Minibinder mutants against an acyl-ACP thioesterase hotdog domain

An arginine in a target loop stands out at this site, salt-bridged to binder aspartates beside a stretch of hydrophobic side chains. It belongs to a bacterial acyl-ACP thioesterase N-terminal hotdog domain-containing protein. Every structure and outcome here is computed, and none is measured.

Target sequence: MRIFTQEIIVEVQDIDIQKRVSNLCYVQWMQDLAIQHSTSVGWSMERYEAVGQSWVVRQHTITYKRPAFLGEVITAATWVSAFAPRQSLRRYLFWRGADKTLLAEAETNWVYIDLKSGRPIRLPDELRAAFETVEDNSEVLRLLRK

Starting minibinder, 94 residues: SFNFGGPPDAKDIRAFKVGVKNIIKILKKKIKAAEKSGSKALPTIKKTLKVAQQAEKDGKKSDAKFLKANGKVIEAIQKLLKMEQKVAKEAAQQ

In silico complex, binder last:
């Protein structure tokens, strides 16, 4: 599964004092999506723990484009766009299908580490091979528009 | 928290009205489940449904009335969540 998608129904715990989706909520959604995508391709949190390795976040970049409100349905998409020997770049789009609006876009730079030493290590070949990359974001936008 | 996205426009508000319809559907399902289980949350769910239905009616009148009424929907759902948590906690202790 190259592109992982999920529908999110905005709930009241997602709403901030300004009565729209919290900017912090997007960070939680990004982490949840990354975990679910990794699980769907055979790399669960349990598997990472079993090999004594893990991803850690180096950087999130989030661009907030339009507000979202209680009860709205957001189609969230995430994929891996690139690998380096010890890193990955994950991207996200948050889409409101009801009016065909991009709500937010984001990316995360993940560093792969050995849990015992805490040092960056090379990705196992089987881990890298489990994630088919998508370099061109336009493919994902075409999927969301359907 | 603080949101940097700027204020909603008419397009956003029309999409948000679809969200209220989804909330009404969910609340109607909760009422049927609470009636079957005898849940003490039933009166609160019914009250919350009325608030959401009023927001839908106000939205047909104007965007400004919708946004005000939708604030009341949020508050009502927050109260409902607290009631549901209380009911669930009491049931687990029996």
């Amino acid at each position: 599964m190259r592109i992982f998608t999920q529908e999110i129904i905005v709930e009241v715990q997602d709403i901030d004092i300004q009565k729209r989706v919290s900017n912090l909520c997007y960070v939680q959604w990004m982490q949840d999506l990354a975990i679910q995508h990794s699980t769907s391709v055979g790399w669960s949190m349990e598997r990472y723990e079993a090999v004594g390795q893990s991803w850690v976040v180096r950087q999130h970049t989030i661009t907030y484009k339009r507000p979202a409100f209680l009860g709205e349905v957001i189609t969230a998409a995430t994929w891996v766009s690139a690998f380096a020997p010890r890193q990955s770049l994950r991207r996200y789009l948050f889409w409101r299908g009801a009016d065909k609006t991009l709500l937010a876009e984001a990316e995360t730079n993940w560093v792969y580490i050995d849990l015992k030493s805490g040092r960056p290590i090379r990705l196992p070949d089987e881990l890298r091979a489990a994630f088919e990359t998508v370099e061109d974001n336009s493919e994902v936008l075409r999927l969301l528009r359907k | 928290s603080f949101n940097f996205g700027g204020p909603p426009d008419a397009k956003d508000i029309r999409a948000f009205k679809v969200g209220v319809k989804n909330i009404i559907k969910i609340l109607k399902k909760k009422i049927k489940a609470a009636e079957k289980s005898g849940s003490k949350a039933l009166p609160t769910i019914k009250k919350t449904l009325k608030v959401a239905q009023q927001a839908e009616k106000d939205g047909k009148k104007s965007d400004a009335k919708f946004l005000k009424a939708n604030g009341k929907v949020i508050e009502a759902i927050q109260k409902l969540l607290k009631m549901e948590q209380k009911v669930a906690k009491e049931a687990a202790q029996q």

The binder's N-terminal loop runs past target Arg20 and Arg66. Its helix 1 lies along the target from Arg66 to Glu72 and reaches Arg96 and Thr101, while helix 3 meets target Val12 and Lys19. Each mutant is made from, and compared with, the best design so far, called the incumbent.

F2M with G19I gives a large predicted loss. Binder Phe2, in the loop, only grazes target Asp16, Gln18 and Asn23, while Gly19 in helix 1 sits near target Leu70, Gly71 and Glu72. The mutant cannot be placed reliably. Isoleucine may not fit where glycine does, though either mutation could be responsible.

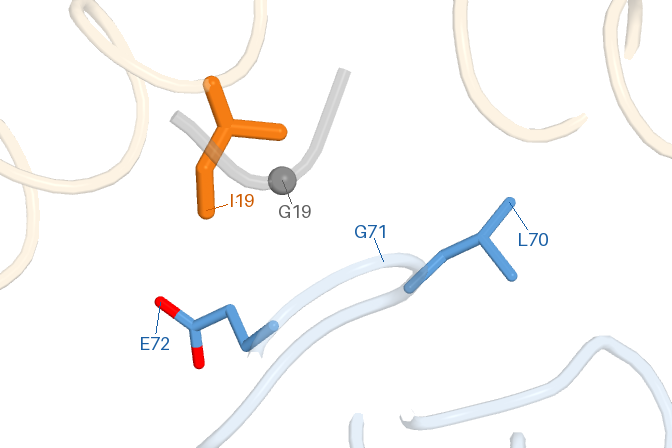
G19I beside target Leu70, Gly71 and Glu72, with the old residue in gray, the new in orange and the target's in blue. Only one of the repeated predictions is pictured each time, with dashes for its possible hydrogen bonds; some don't hold up in repeat predictions, and the text doesn't count them.

I77A, in helix 3, is expected to make a stronger binder, and this mutant becomes the incumbent. Isoleucine and alanine both rest against target Val12, so a methyl group is enough to keep the contact. The smaller side chain may let the helix settle more comfortably.

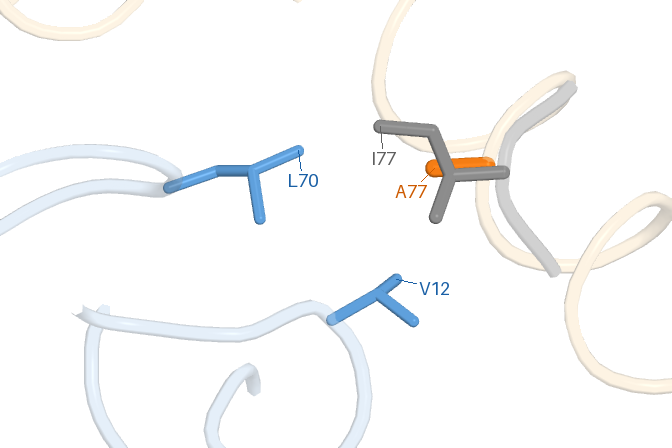
I77A with target Val12 and Leu70.

With D12Q and G19R in helix 1, predicted binding is much weaker. Binder Asp12 forms a salt bridge with target Arg66 and leans on Pro67, but the mutant has no dependable bound arrangement. Glutamine gives up the charge and arginine adds bulk where there was none, so both are plausible causes.

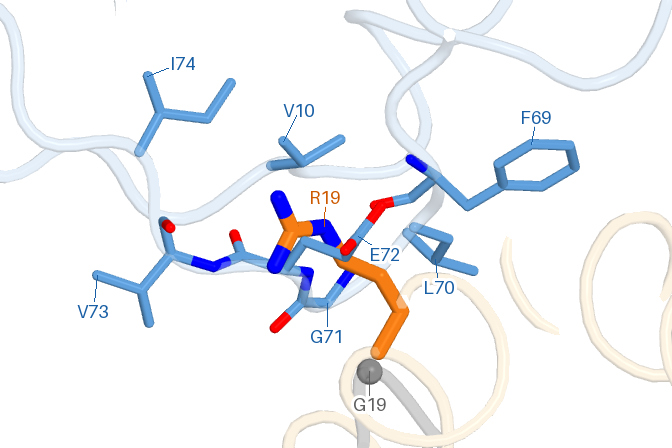
G19R laid onto the incumbent's pose, near target Val10 and Phe69 through Ile74.

Combining N22S and A77Y brings a large predicted loss. In the incumbent, Asn22 of helix 1 hydrogen-bonds to the backbone of target Gly71, and Ala77 touches target Val12. The mutant's placement is uncertain. Serine may be too short for that hydrogen bond, and tyrosine may crowd helix 3.

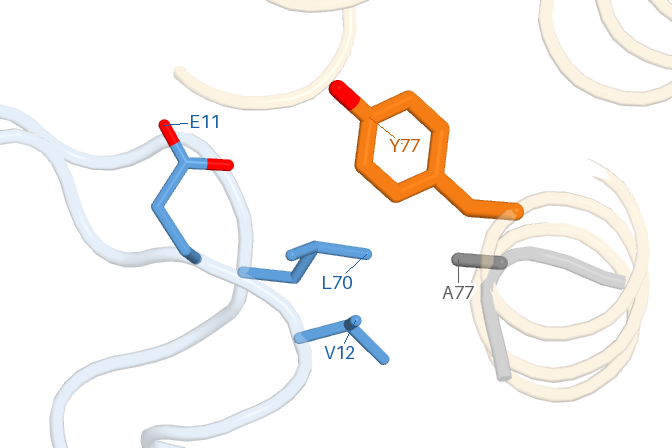
A77Y with target Glu11, Val12 and Leu70.

The mutant carrying N3Y and K11T is expected to be a weaker binder. In the binder's loop, Tyr3 gains contact with target Gln18, where asparagine only brushed Arg20 and Asn23. In helix 1, however, Thr11 loses lysine's packing and hydrogen bond with target Thr101 and scarcely reaches Asp99. The shorter reach may outweigh the new contact.

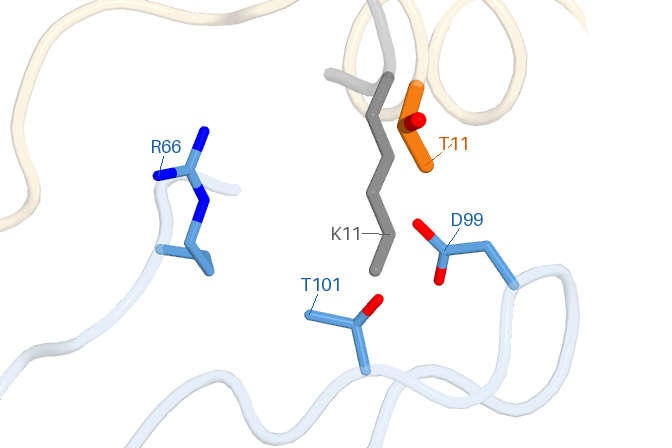
K11T with target Arg66, Asp99 and Thr101.

G19M and N22Y together make predicted binding far weaker. Both enlarge helix 1 where it faces target Gly71, and no trustworthy pose emerges. Tyrosine removes the amide that bonds to the target backbone. Isoleucine, arginine and methionine at binder position 19 all accompany large losses, suggesting a lack of room, although none is tested alone.

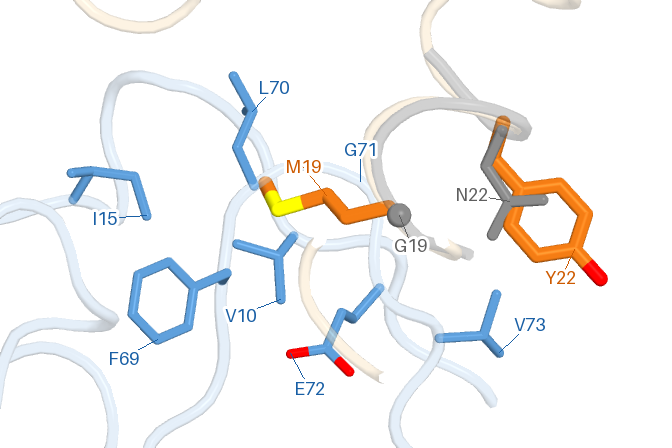
G19M and N22Y laid onto the incumbent's pose, near target Phe69 through Val73.

For N3Q with I74E, the predicted loss is large. Binder Asn3 makes little contact, whereas Ile74 in helix 3 lies against target Lys19. Losing that hydrophobic side chain seems the likelier cause, but the mutant is modelled too uncertainly to show it.

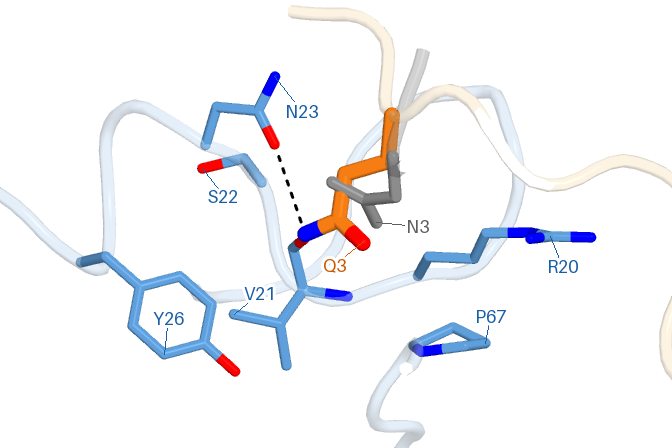
N3Q near target Arg20, Asn23, Tyr26 and Pro67.

N22E plus L81Q is expected to give a much weaker binder. No convincing complex forms in the prediction. Glutamate cannot donate a hydrogen bond to target Gly71 as asparagine can, and glutamine puts a polar group where Leu81 of helix 3 covers target Val12. Either change could be costly.

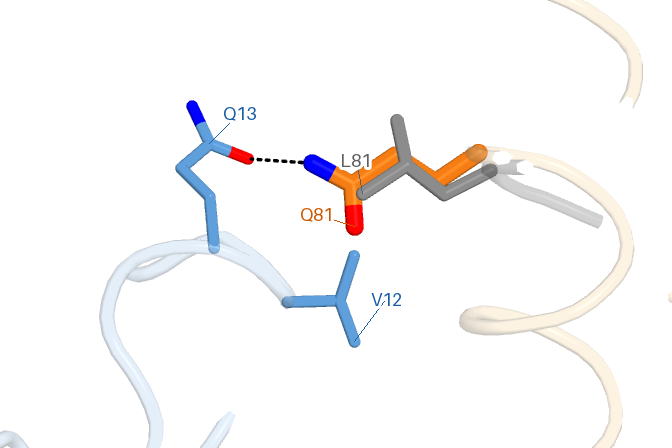
L81Q with target Val12 and Gln13.

F4Y with F16L gives a large predicted gain, and both mutations are carried forward. In the binder's loop, Phe4 lay against target Tyr64. Tyr4 instead contacts target Arg20 and Asn23, hydrogen-bonding to the latter. In helix 1, Leu16 keeps phenylalanine's contact with target Phe69. The added hydroxyl is an appealing explanation, but a better fit of leucine could matter too.

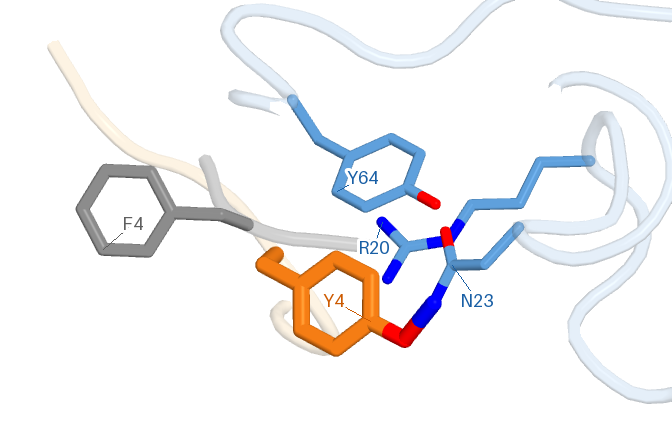
F4Y with target Arg20, Asn23 and Tyr64.

Predicted binding is far weaker with D12F and V20F, both in helix 1. Binder Asp12 pairs with target Arg66 and touches Pro67 and Phe69, while binder Val20 just skims target Leu70. The mutant has no reliable pose. Phenylalanine cannot replace the salt bridge, and either ring may be too large for its place.

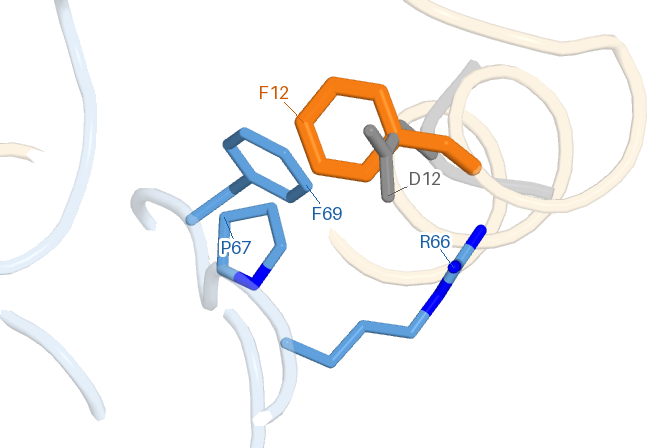
D12F laid onto the incumbent's pose, with target Arg66, Pro67 and Phe69.

N3W paired with A77Y yields a predicted loss. Binder Trp3 lies against target Arg20 and Tyr64, but the backbone hydrogen bond that Asn3 made to Arg20 is gone. Binder Tyr77 still contacts target Val12, so the ring can be accommodated. The loss fits a preference for a small residue there, though tryptophan may share the blame.

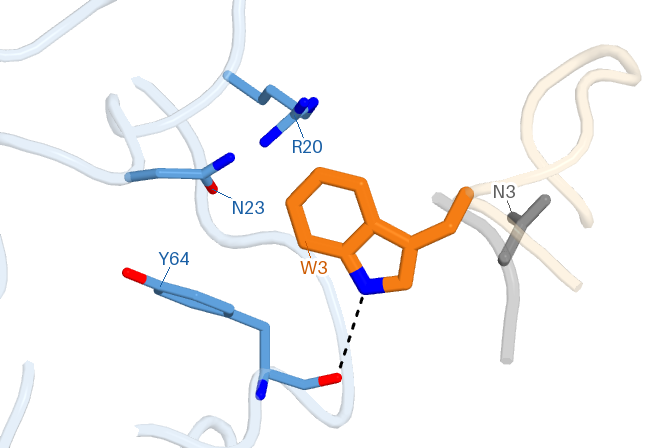
N3W with target Arg20, Asn23 and Tyr64, the old binder laid onto the new pose.

With F2D and I23V, predicted binding is stronger, making this the incumbent. Binder Phe2 had no lasting contact, whereas Asp2 forms a salt bridge with target Lys65. Its neighbours engage too: the Ser1 backbone bonds to target Arg66, Asn3 pairs backbone to backbone with target Lys65, and Tyr4 meets Arg66. In helix 1, Val23 keeps target Leu70 but lets go of Gly71. A better-anchored loop may explain the gain, but the mutations are not separated.

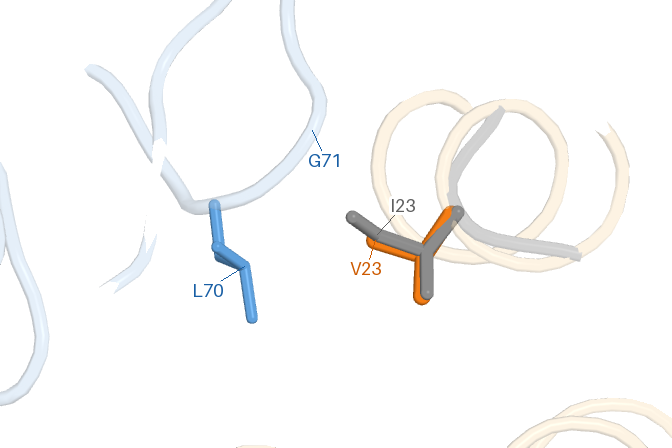
I23V with target Leu70 and Gly71.

D2N with K11E leaves predicted binding about the same, and the incumbent stays. Binder Asn2 touches target Tyr64 and Lys65 without the salt bridge, and binder Ser1 loses its hydrogen bond. Binder Glu11 keeps the bond to target Thr101 and replaces lysine's like-charge approach to Arg66 with salt bridges to Arg66 and Arg96, but sits near the target's negative Asp99. These effects may cancel.

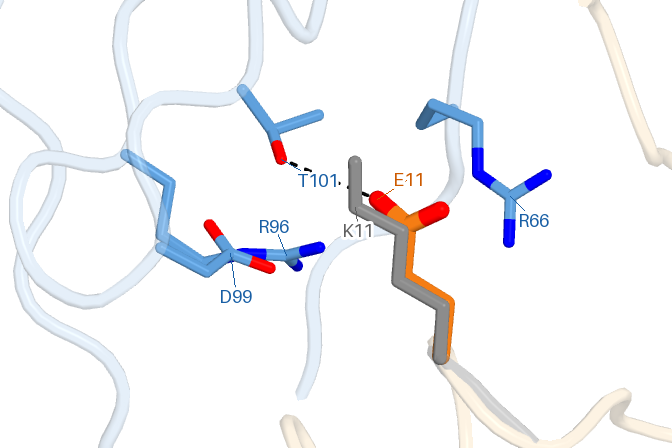
K11E among target Arg66, Arg96, Asp99 and Thr101.

I74E alone is a predicted loss. Binder Glu74 keeps the contact with target Lys19 and adds a salt bridge. Elsewhere, binder Gln78 gains contact with target Val12, and binder Asn3 loses its backbone pairing with target Lys65. An exposed ion pair may be worth less than isoleucine lying along the hydrocarbon part of the lysine.

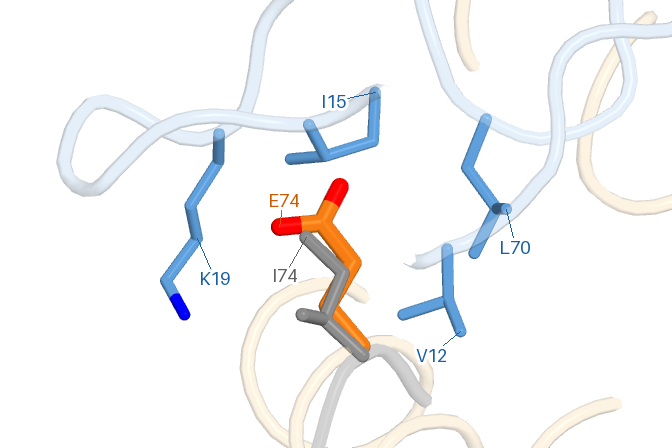
I74E with target Val12, Ile15, Lys19 and Leu70.

The mutant with G5Q and K11N is expected to be a far weaker binder. Position 5 in the binder's loop only grazes target Arg20 with either residue. Asn11 loses all of lysine's steady contacts, including the bond to target Thr101, although binder Tyr4 gains a hydrogen bond to the backbone of target Val21. Like threonine, asparagine may be too short, and the loop may also miss glycine's flexibility.

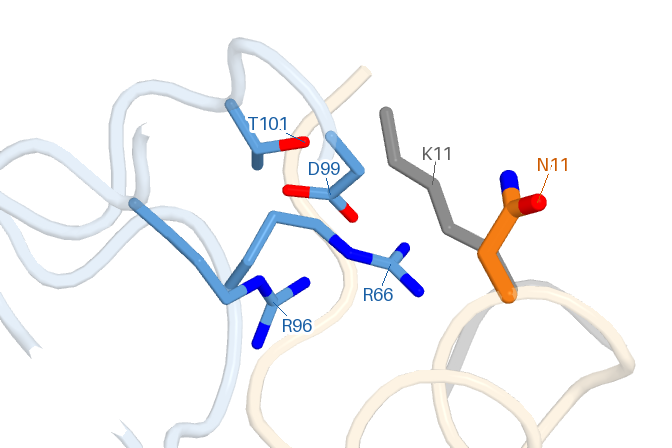
K11N with target Arg66, Arg96, Asp99 and Thr101.

N3D and Y4I produce essentially no predicted change and are not kept. Binder Asp3 loses the backbone pairing with target Lys65. Ile4 retains a backbone bond to target Arg20 but sheds tyrosine's contacts along target Tyr64 to Pro67, and binder Ser1 and Asp2 lose contacts as well. The contacts do not explain why this costs so little.

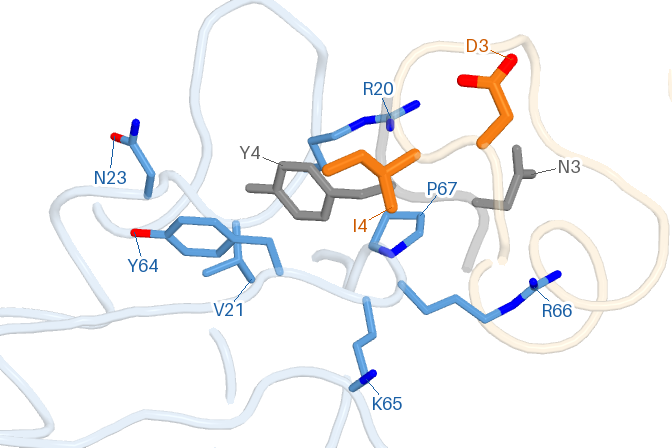
Y4I and N3D near target Arg20, Asn23 and Tyr64 through Pro67.

After D2N and R14K, predicted binding is about level, so the incumbent stands. Position 14 in helix 1 has no steady target contact with either side chain. Binder Asn2 hardly reaches target Lys65, and the backbone bonds from binder Ser1 and Asn3 disappear. The salt bridge at position 2 therefore seems dispensable, which leaves room for I23V in explaining the earlier gain.

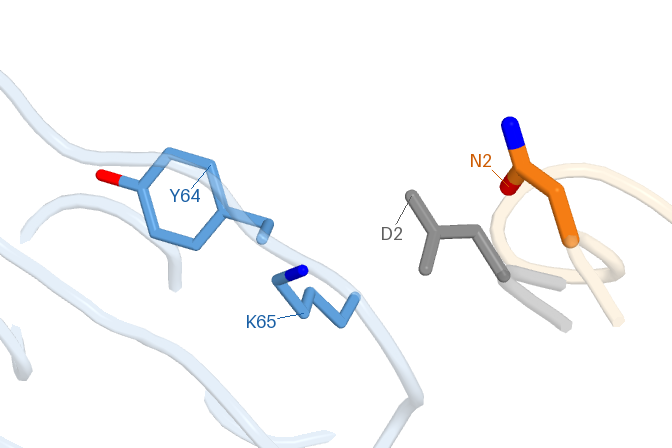
D2N with target Tyr64 and Lys65.

N3K with L16M brings a predicted gain, and both join the incumbent. Binder Lys3 preserves the backbone pairing with target Lys65 and adds packing against Arg66, while binder Met16 takes leucine's place on target Phe69. Binder Tyr4 leaves target Arg66 and Pro67, and binder Asp12 also leaves Pro67. Lysine's long chain or methionine's flexible fit against the ring could account for the gain.

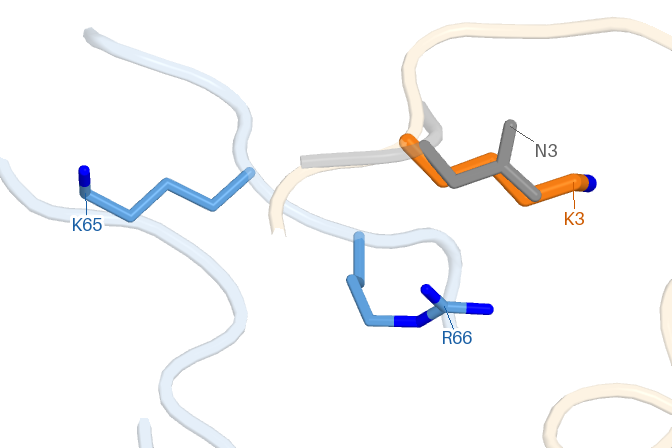
N3K with target Lys65 and Arg66.

This last mutant is the best overall. It carries F2D, N3K, F4Y, F16M, I23V and I77A, its interface is modelled with confidence, and its predicted binding is much stronger than that of the start.

Final sequence: SDKYGGPPDAKDIRAMKVGVKNVIKILKKKIKAAEKSGSKALPTIKKTLKVAQQAEKDGKKSDAKFLKANGKVIEAAQKLLKMEQKVAKEAAQQ

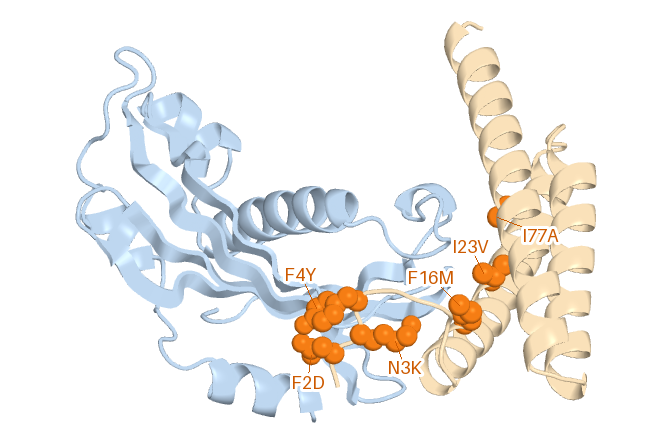
The final complex, with the target in pale blue, the binder in pale orange and side chains that differ from the start as orange spheres.

The predictions favor a binder that meets target Arg66 with acidic side chains, as Asp9 and Asp12 do, and covers target Phe69 and Leu70 with modest hydrophobic ones such as Ala15, Met16 and Val23. Binder position 11 appears to need enough length to hydrogen-bond with target Thr101, with either charge tolerated. Opposite target Gly71, they favor keeping binder Gly19 and Asn22. In the binder's loop, Asp2, Lys3 and Tyr4 suit target Arg20 and Tyr64 to Arg66, though several of their contacts can go at little predicted cost.

On helix 3, the predictions favor a small Ala77 and a hydrophobic Leu81 against target Val12, and Ile74 against target Lys19. They argue against bulk at binder positions 19 and 77, short side chains at 11, loss of the acid at 12, and polar replacements at 74 or 81, even where a salt bridge results. Only the preferences at 74 and 77 rest on single mutations, and the others are inferred from paired mutations and modelled contacts.